Q: The target is a UrcA family protein from Alphaproteobacteria, and the binder is a 94-residue minibinder.

Target sequence: MLRSIIAAAAFTALAAPAFASNSYTFETVNPVSEKRVVAESVVWSCEGTTCTAELDRKAPTVRICKKIAKEVGELSALRNTKSELTAEQLTECNTAARK

Starting binder: SAEERMRRKVRRVANEFERRMEKIIEKYGGSENAREKKKALKRQLKELKEKGGNPVTLSRTLQAIAKTIDQIENPKLKERLMELLKEAVRKISQ

Predicted complex (target, then binder):
């Protein structure tokens, strides 16, 4: 237990869950060629088909999804740490996808 | 070096952003909110030019710029500056 001085670091972990609820990930059907994309008034960091950002929204929604899809094309996922869009929601989202 | 090449590219893009930002704000901005955010953006653009060759600093500063633009109350000004940011990010990523 003394080797686990990490217990003191647990206090910083309390802050992390709050920011984790604002941590968003979207995945695209096709690879994103740019390392950085602007969508939903934030800059997303992208690698392959996965993009991440901090977004000040309580939960992912079809409206948010549509706004992202207009910028980057079809999405295969949109989530934060607490929830994720369903397949039905993604289908509706992708009606707005660029091309 | 790769960092030096990136810093020069980032500096060129940031200078163009600032020039176009000034014209857009002259057209749409006159409020205290717009003047305050312009000052913040100029500071952030300075940091971008000086440290944008470092990938961590580049990302952090671009995210701060996006946040500052999002805090602009005038919706037309916000929209125009966000589009300008989209162009800048694309150029840096090419």
């Amino acid at each position: 237990m003394l080797r686990s001085i990490i217990a003191a670091a647990a206090f910083t972990a309390l802050a992390a869950p709050a920011f984790a609820s604002n941590s968003y990930t979207f995945e695209t059907v096709n690879p994103v060629s740019e390392k950085r994309v602007v969508a939903e008034s934030v800059v997303w960091s992208c690698e392959g088909t996965t993009c991440t950002a901090e977004l000040d929204r309580k939960a992912p929604t079809v409206r948010i999804c549509k706004k992202i899809a207009k910028e980057v094309g079809e999405l295969s996922a949109l989530r934060n740490t607490k929830s994720e869009l369903t397949a039905e929601q993604l289908t509706e989202c992708n009606t707005a996808a660029r091309k | 070096s790769a960092e030096e090449r990136m810093r020069r590219k980032v500096r060129r893009v940031a200078n163009e952003f600032e020039r176009r930002m000034e014209k857009i704000i002259e057209k749409y901005g006159g409020s205290e909110n717009a003047r305050e955010k312009k000052k913040a953006l100029k500071r952030q653009l300075k940091e971008l030019k000086e440290k944008g060759g470092n990938p961590v600093t580049l990302s952090r500063t671009l995210q701060a710029i996006a946040k500052t633009i999002d805090q602009i109350e005038n919706p037309k000004l916000k929209e125009r500056l966000m589009e300008l940011l989209k162009e800048a990010v694309r150029k840096i990523s090419q």

Where do they meet?

A: Mainly along the target's strands, around R36, V38 and V43, with S41 in a loop and E71 in a helix. The binder faces this site with helices 3 and 4. Every structure and binding effect here is computed, not measured.

Q: Each change is made to the binder's best version so far, the baseline. Would the Q63F variant lose grip on the target?

A: Yes, its predicted grip loosens. Q63, in helix 3, rests against target V43, whereas the variant has no reliable placement. The ring may be too bulky here, or the polar amide may matter.

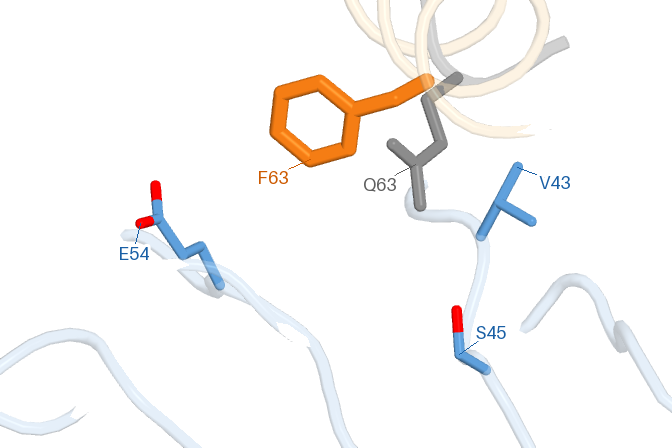
Q63F near target V43, S45 and E54, with the old side chain gray, the new one orange and target residues blue. Here and below, any dashes link polar atoms that lie close in one sampled model; the discussion ignores those that don't recur across predictions.

Q: Does L58W undermine what the baseline does well?

A: Yes, it undermines predicted binding. L58 in helix 3 lies against target R36. With tryptophan the binding arrangement is uncertain, perhaps because the larger side chain lacks room.

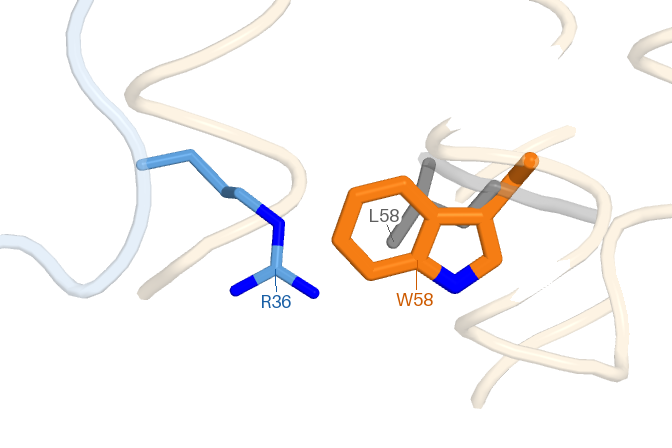
L58W beside target R36.

Q: Does the M82A variant bind more tightly than the baseline?

A: No, it is predicted to bind far less tightly. M82 in helix 4 covers target V38 and S41. The variant has no convincing pose, plausibly because alanine is too short to supply that packing.

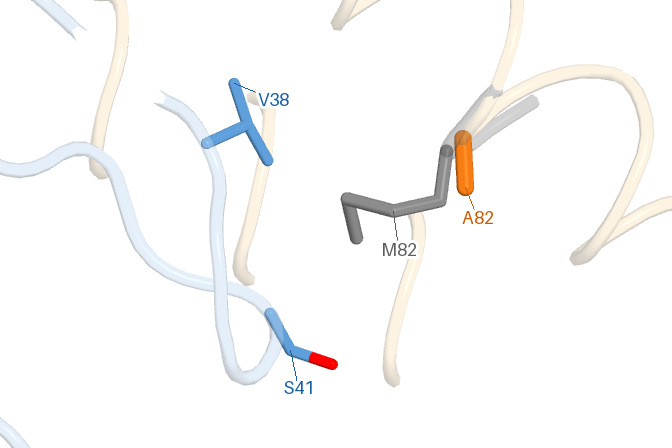
M82A with target V38 and S41.

Q: Tell me whether L85R affects binding.

A: It seems to: modelled binding weakens greatly. L85 in helix 4 only grazes target V38, yet arginine leaves the complex poorly defined. Burying a charge beside valine is probably costly.

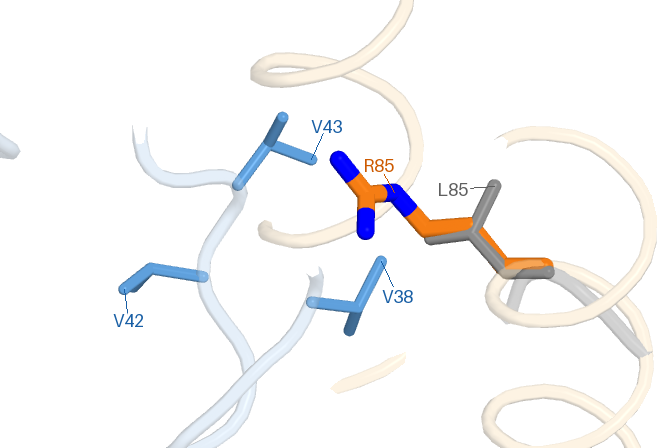
L85R laid onto the baseline's pose, with target V38, V42 and V43.

Q: If K86M were made, would binding suffer?

A: Yes, it is expected to suffer badly. K86 in helix 4 leans on target V38 and forms a salt bridge with target E71. Methionine offers a long chain without the charge, and no dependable pose emerges, suggesting that the bridge matters.

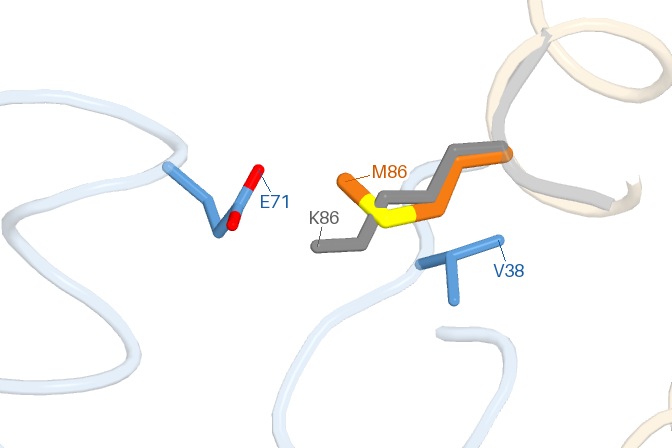
K86M laid onto the baseline's pose, with target V38 and E71.

Q: What does K86F do to affinity?

A: It sharply reduces predicted affinity, again leaving the binder's position uncertain. Phenylalanine could in principle cover target V38, but cannot pair with E71. Both replacements point to a need for positive charge.

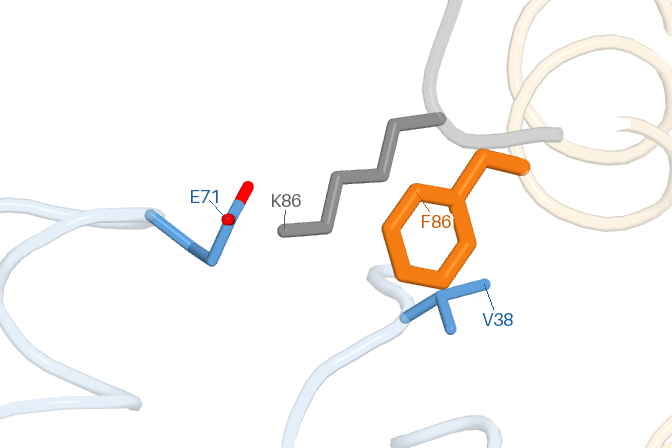
K86F with target V38 and E71.

Q: Would the M82N variant lose grip?

A: Yes, its computed grip loosens greatly. Methionine's packing against target V38 and S41 gives way to an unsettled complex. With alanine's result, this suggests that the position needs a long, nonpolar side chain.

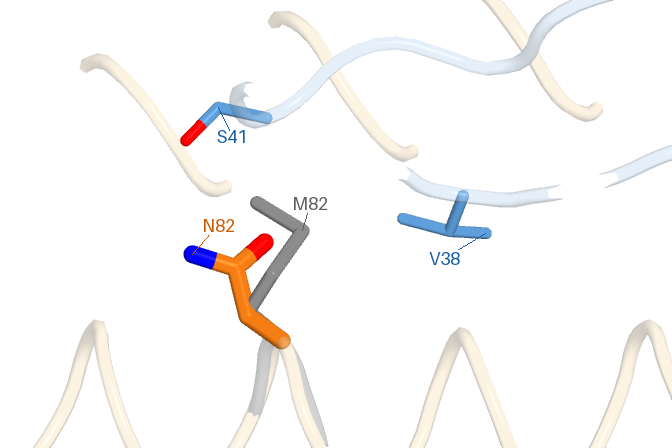
M82N laid onto the baseline's pose, with target V38 and S41.

Q: Does L85F undermine the baseline?

A: No, it builds on it in the prediction, and this variant replaces the starting design as the baseline. Where leucine just reaches target V38, phenylalanine packs against both V38 and V43. Its ring probably fills a hydrophobic gap.

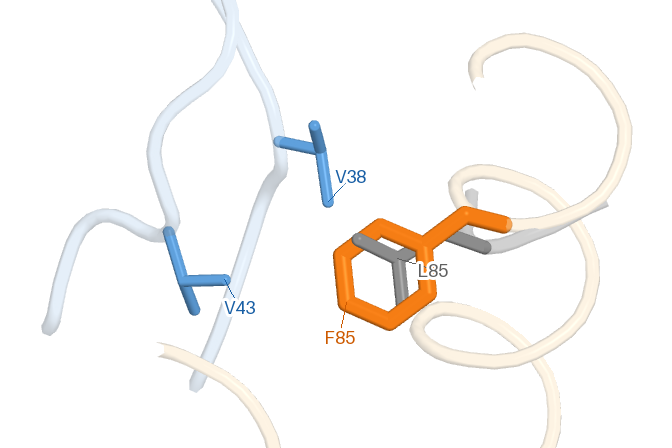
L85F with target V38 and V43.

Q: Does the F85W variant bind more tightly than this baseline?

A: No, far less tightly, according to the prediction. Phenylalanine's fit against target V38 and V43 is replaced by no trustworthy pose. The space seems to suit a single ring but not tryptophan's larger, fused pair. F85 stays.

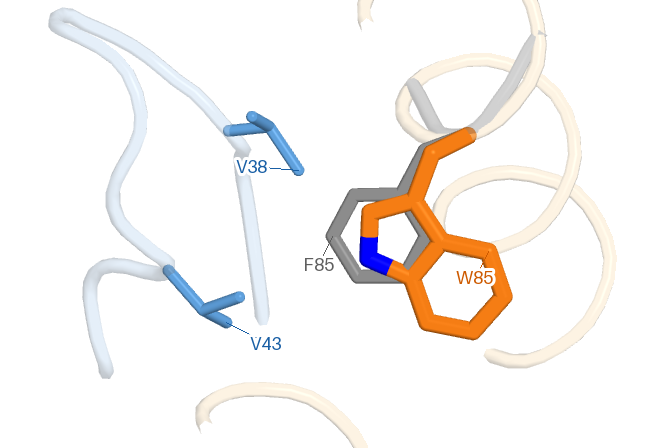
F85W laid onto the baseline's pose, with target V38 and V43.

Q: Tell me whether S93Y affects binding.

A: It seems to: predicted binding improves, and Y93 joins F85 in the baseline. Serine, near the end of helix 4, only brushes target E34, K35 and R36. Tyrosine settles against R36, and aromatic rings generally pair well with arginine's flat, charged group. That may outweigh the accompanying loss of binder L58's and V89's contacts with the same arginine.

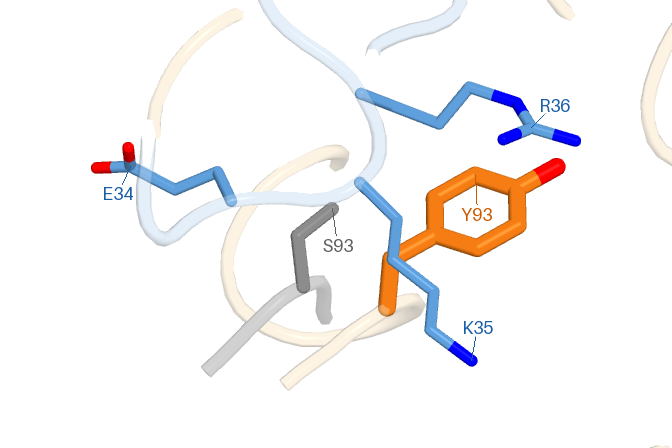
S93Y with target E34, K35 and R36.

Q: If S59D were made, would binding suffer?

A: No, modelled binding actually improves, so D59 is carried forward too. S59 in helix 3 hydrogen-bonds to target R36 in the starting design, but has no stable contact in the baseline. Aspartate forms a salt bridge with R36, and binder V89 regains its packing there. The opposite charge probably helps hold the arginine in place.

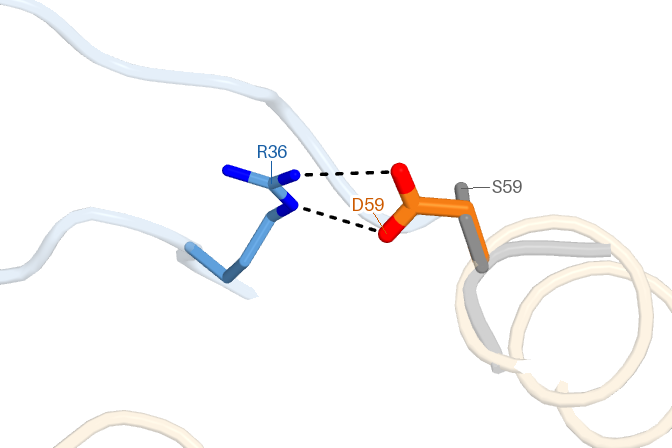
S59D beside target R36.

Q: What does R12K do to affinity?

A: It leaves predicted affinity about where it is. Neither side chain at this helix 1 position keeps contact with the target, and both are positive. The baseline retains R12.

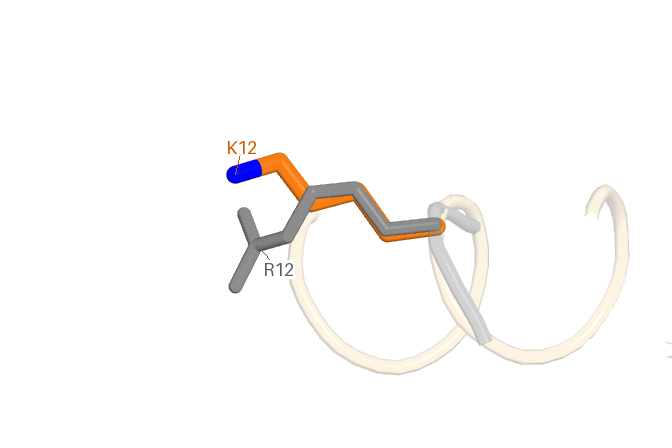
R12K, with no target residue close enough to draw.

Q: Would the Y93F variant lose grip?

A: No, its expected grip stays about the same. Phenylalanine lies against target R36 as tyrosine does, which suggests that the ring matters and the hydroxyl adds little. Y93 remains.

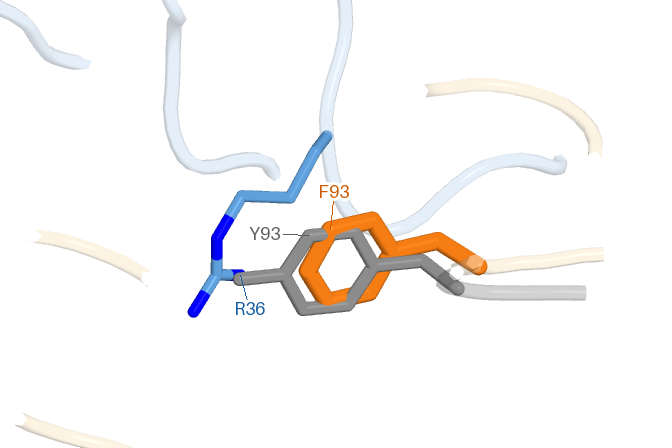
Y93F beside target R36.

Q: Does K67L undermine the baseline?

A: Yes, it undermines computed binding, so K67 stays. Lysine and leucine at this helix 3 position both merely skim target S41, and the contacts don't explain the loss.

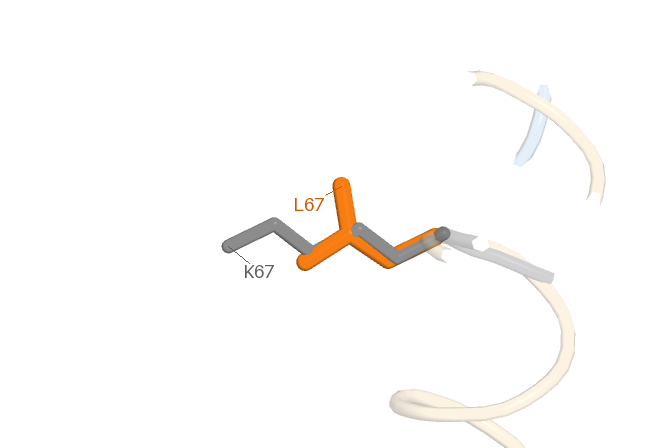
K67L, with no target residue near enough to be drawn.

Q: Does the Y93R variant bind more tightly than the baseline?

A: No, it is modelled as binding far less tightly. Arginine rests on target K35 instead of R36, although binder L58 regains contact with R36. Losing the ring and putting a positive charge beside two positive residues may both hurt.

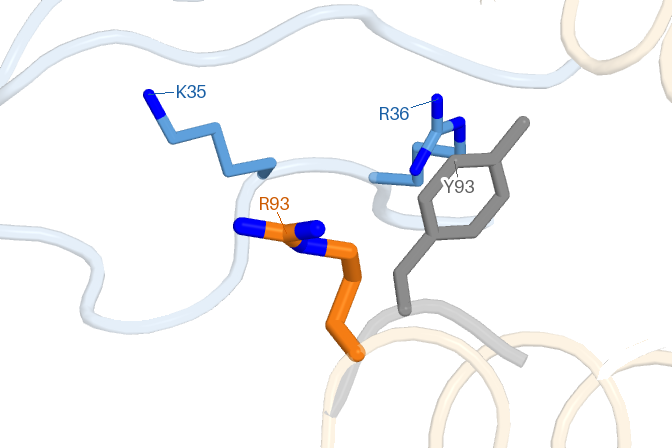
Y93R with target K35 and R36.

Q: Tell me whether Y93I affects binding.

A: It seems to: predicted binding weakens greatly. Isoleucine keeps tyrosine's contact with target R36 and adds K35, but binder V89 loses its packing against R36. A branched hydrophobic side chain apparently cannot stand in for a flat ring.

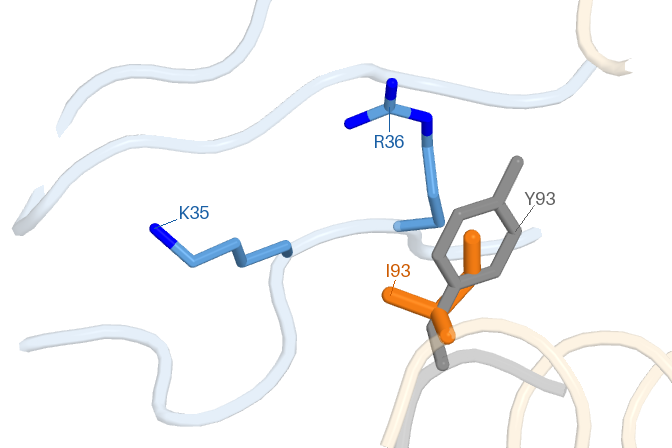
Y93I with target K35 and R36.

Q: If D59W were made, would binding suffer?

A: Yes, it is predicted to suffer, and D59 stays. Tryptophan spreads over target R36, V43, W44 and S45, but gives up the salt bridge to R36. The charge pair seems to be worth more than the broader contact.

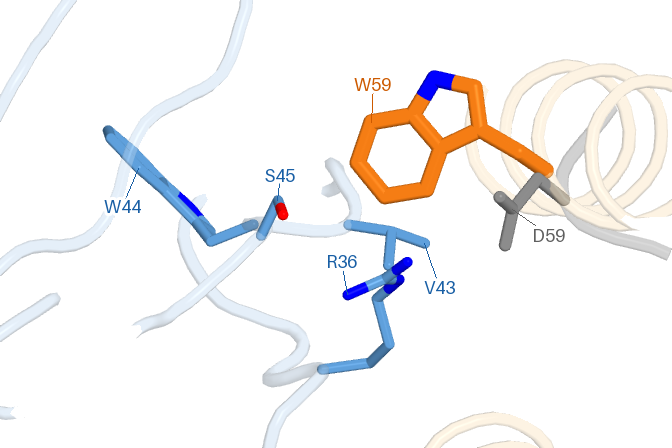
D59W with target R36, V43, W44 and S45.

Q: Which design comes out best overall?

A: The one carrying S59D, L85F and S93Y. It is predicted to bind far better than the start, and its interface is modelled with confidence.

Final binder: SAEERMRRKVRRVANEFERRMEKIIEKYGGSENAREKKKALKRQLKELKEKGGNPVTLDRTLQAIAKTIDQIENPKLKERLMELFKEAVRKIYQ

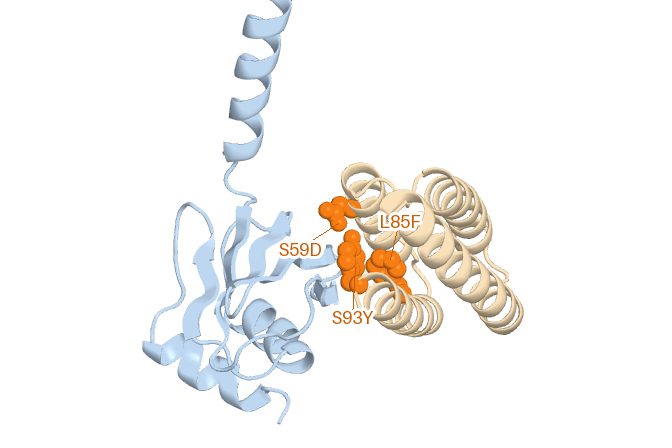
The final complex, with the target pale blue, the binder pale orange and the side chains that differ from the start as orange spheres.

Q: What does this target want from a binder?

A: The predictions favor surrounding target R36 with complementary binder residues: aspartate at 59 for a salt bridge, tyrosine or phenylalanine at 93 for a flat face, and V89, which also reaches target V38. Against target V38 and V43 they favor phenylalanine at binder position 85, where leucine seems too small and tryptophan too large.

They also favor keeping the binder's K86 paired with target E71, its long M82 against target S41, and its Q63, which in the final design hydrogen-bonds to the backbone of target V43. Binder D70 hydrogen-bonds to target S41, though no variant tests its importance.

On the binder, they argue against removing the charge at 59 or 86, shortening 82, placing arginine at 85 or 93, and using isoleucine at 93. Tryptophan at 58, phenylalanine at 63 and leucine at 67 also fare worse. Matching charge and shape appears to count for more than touching more of the target.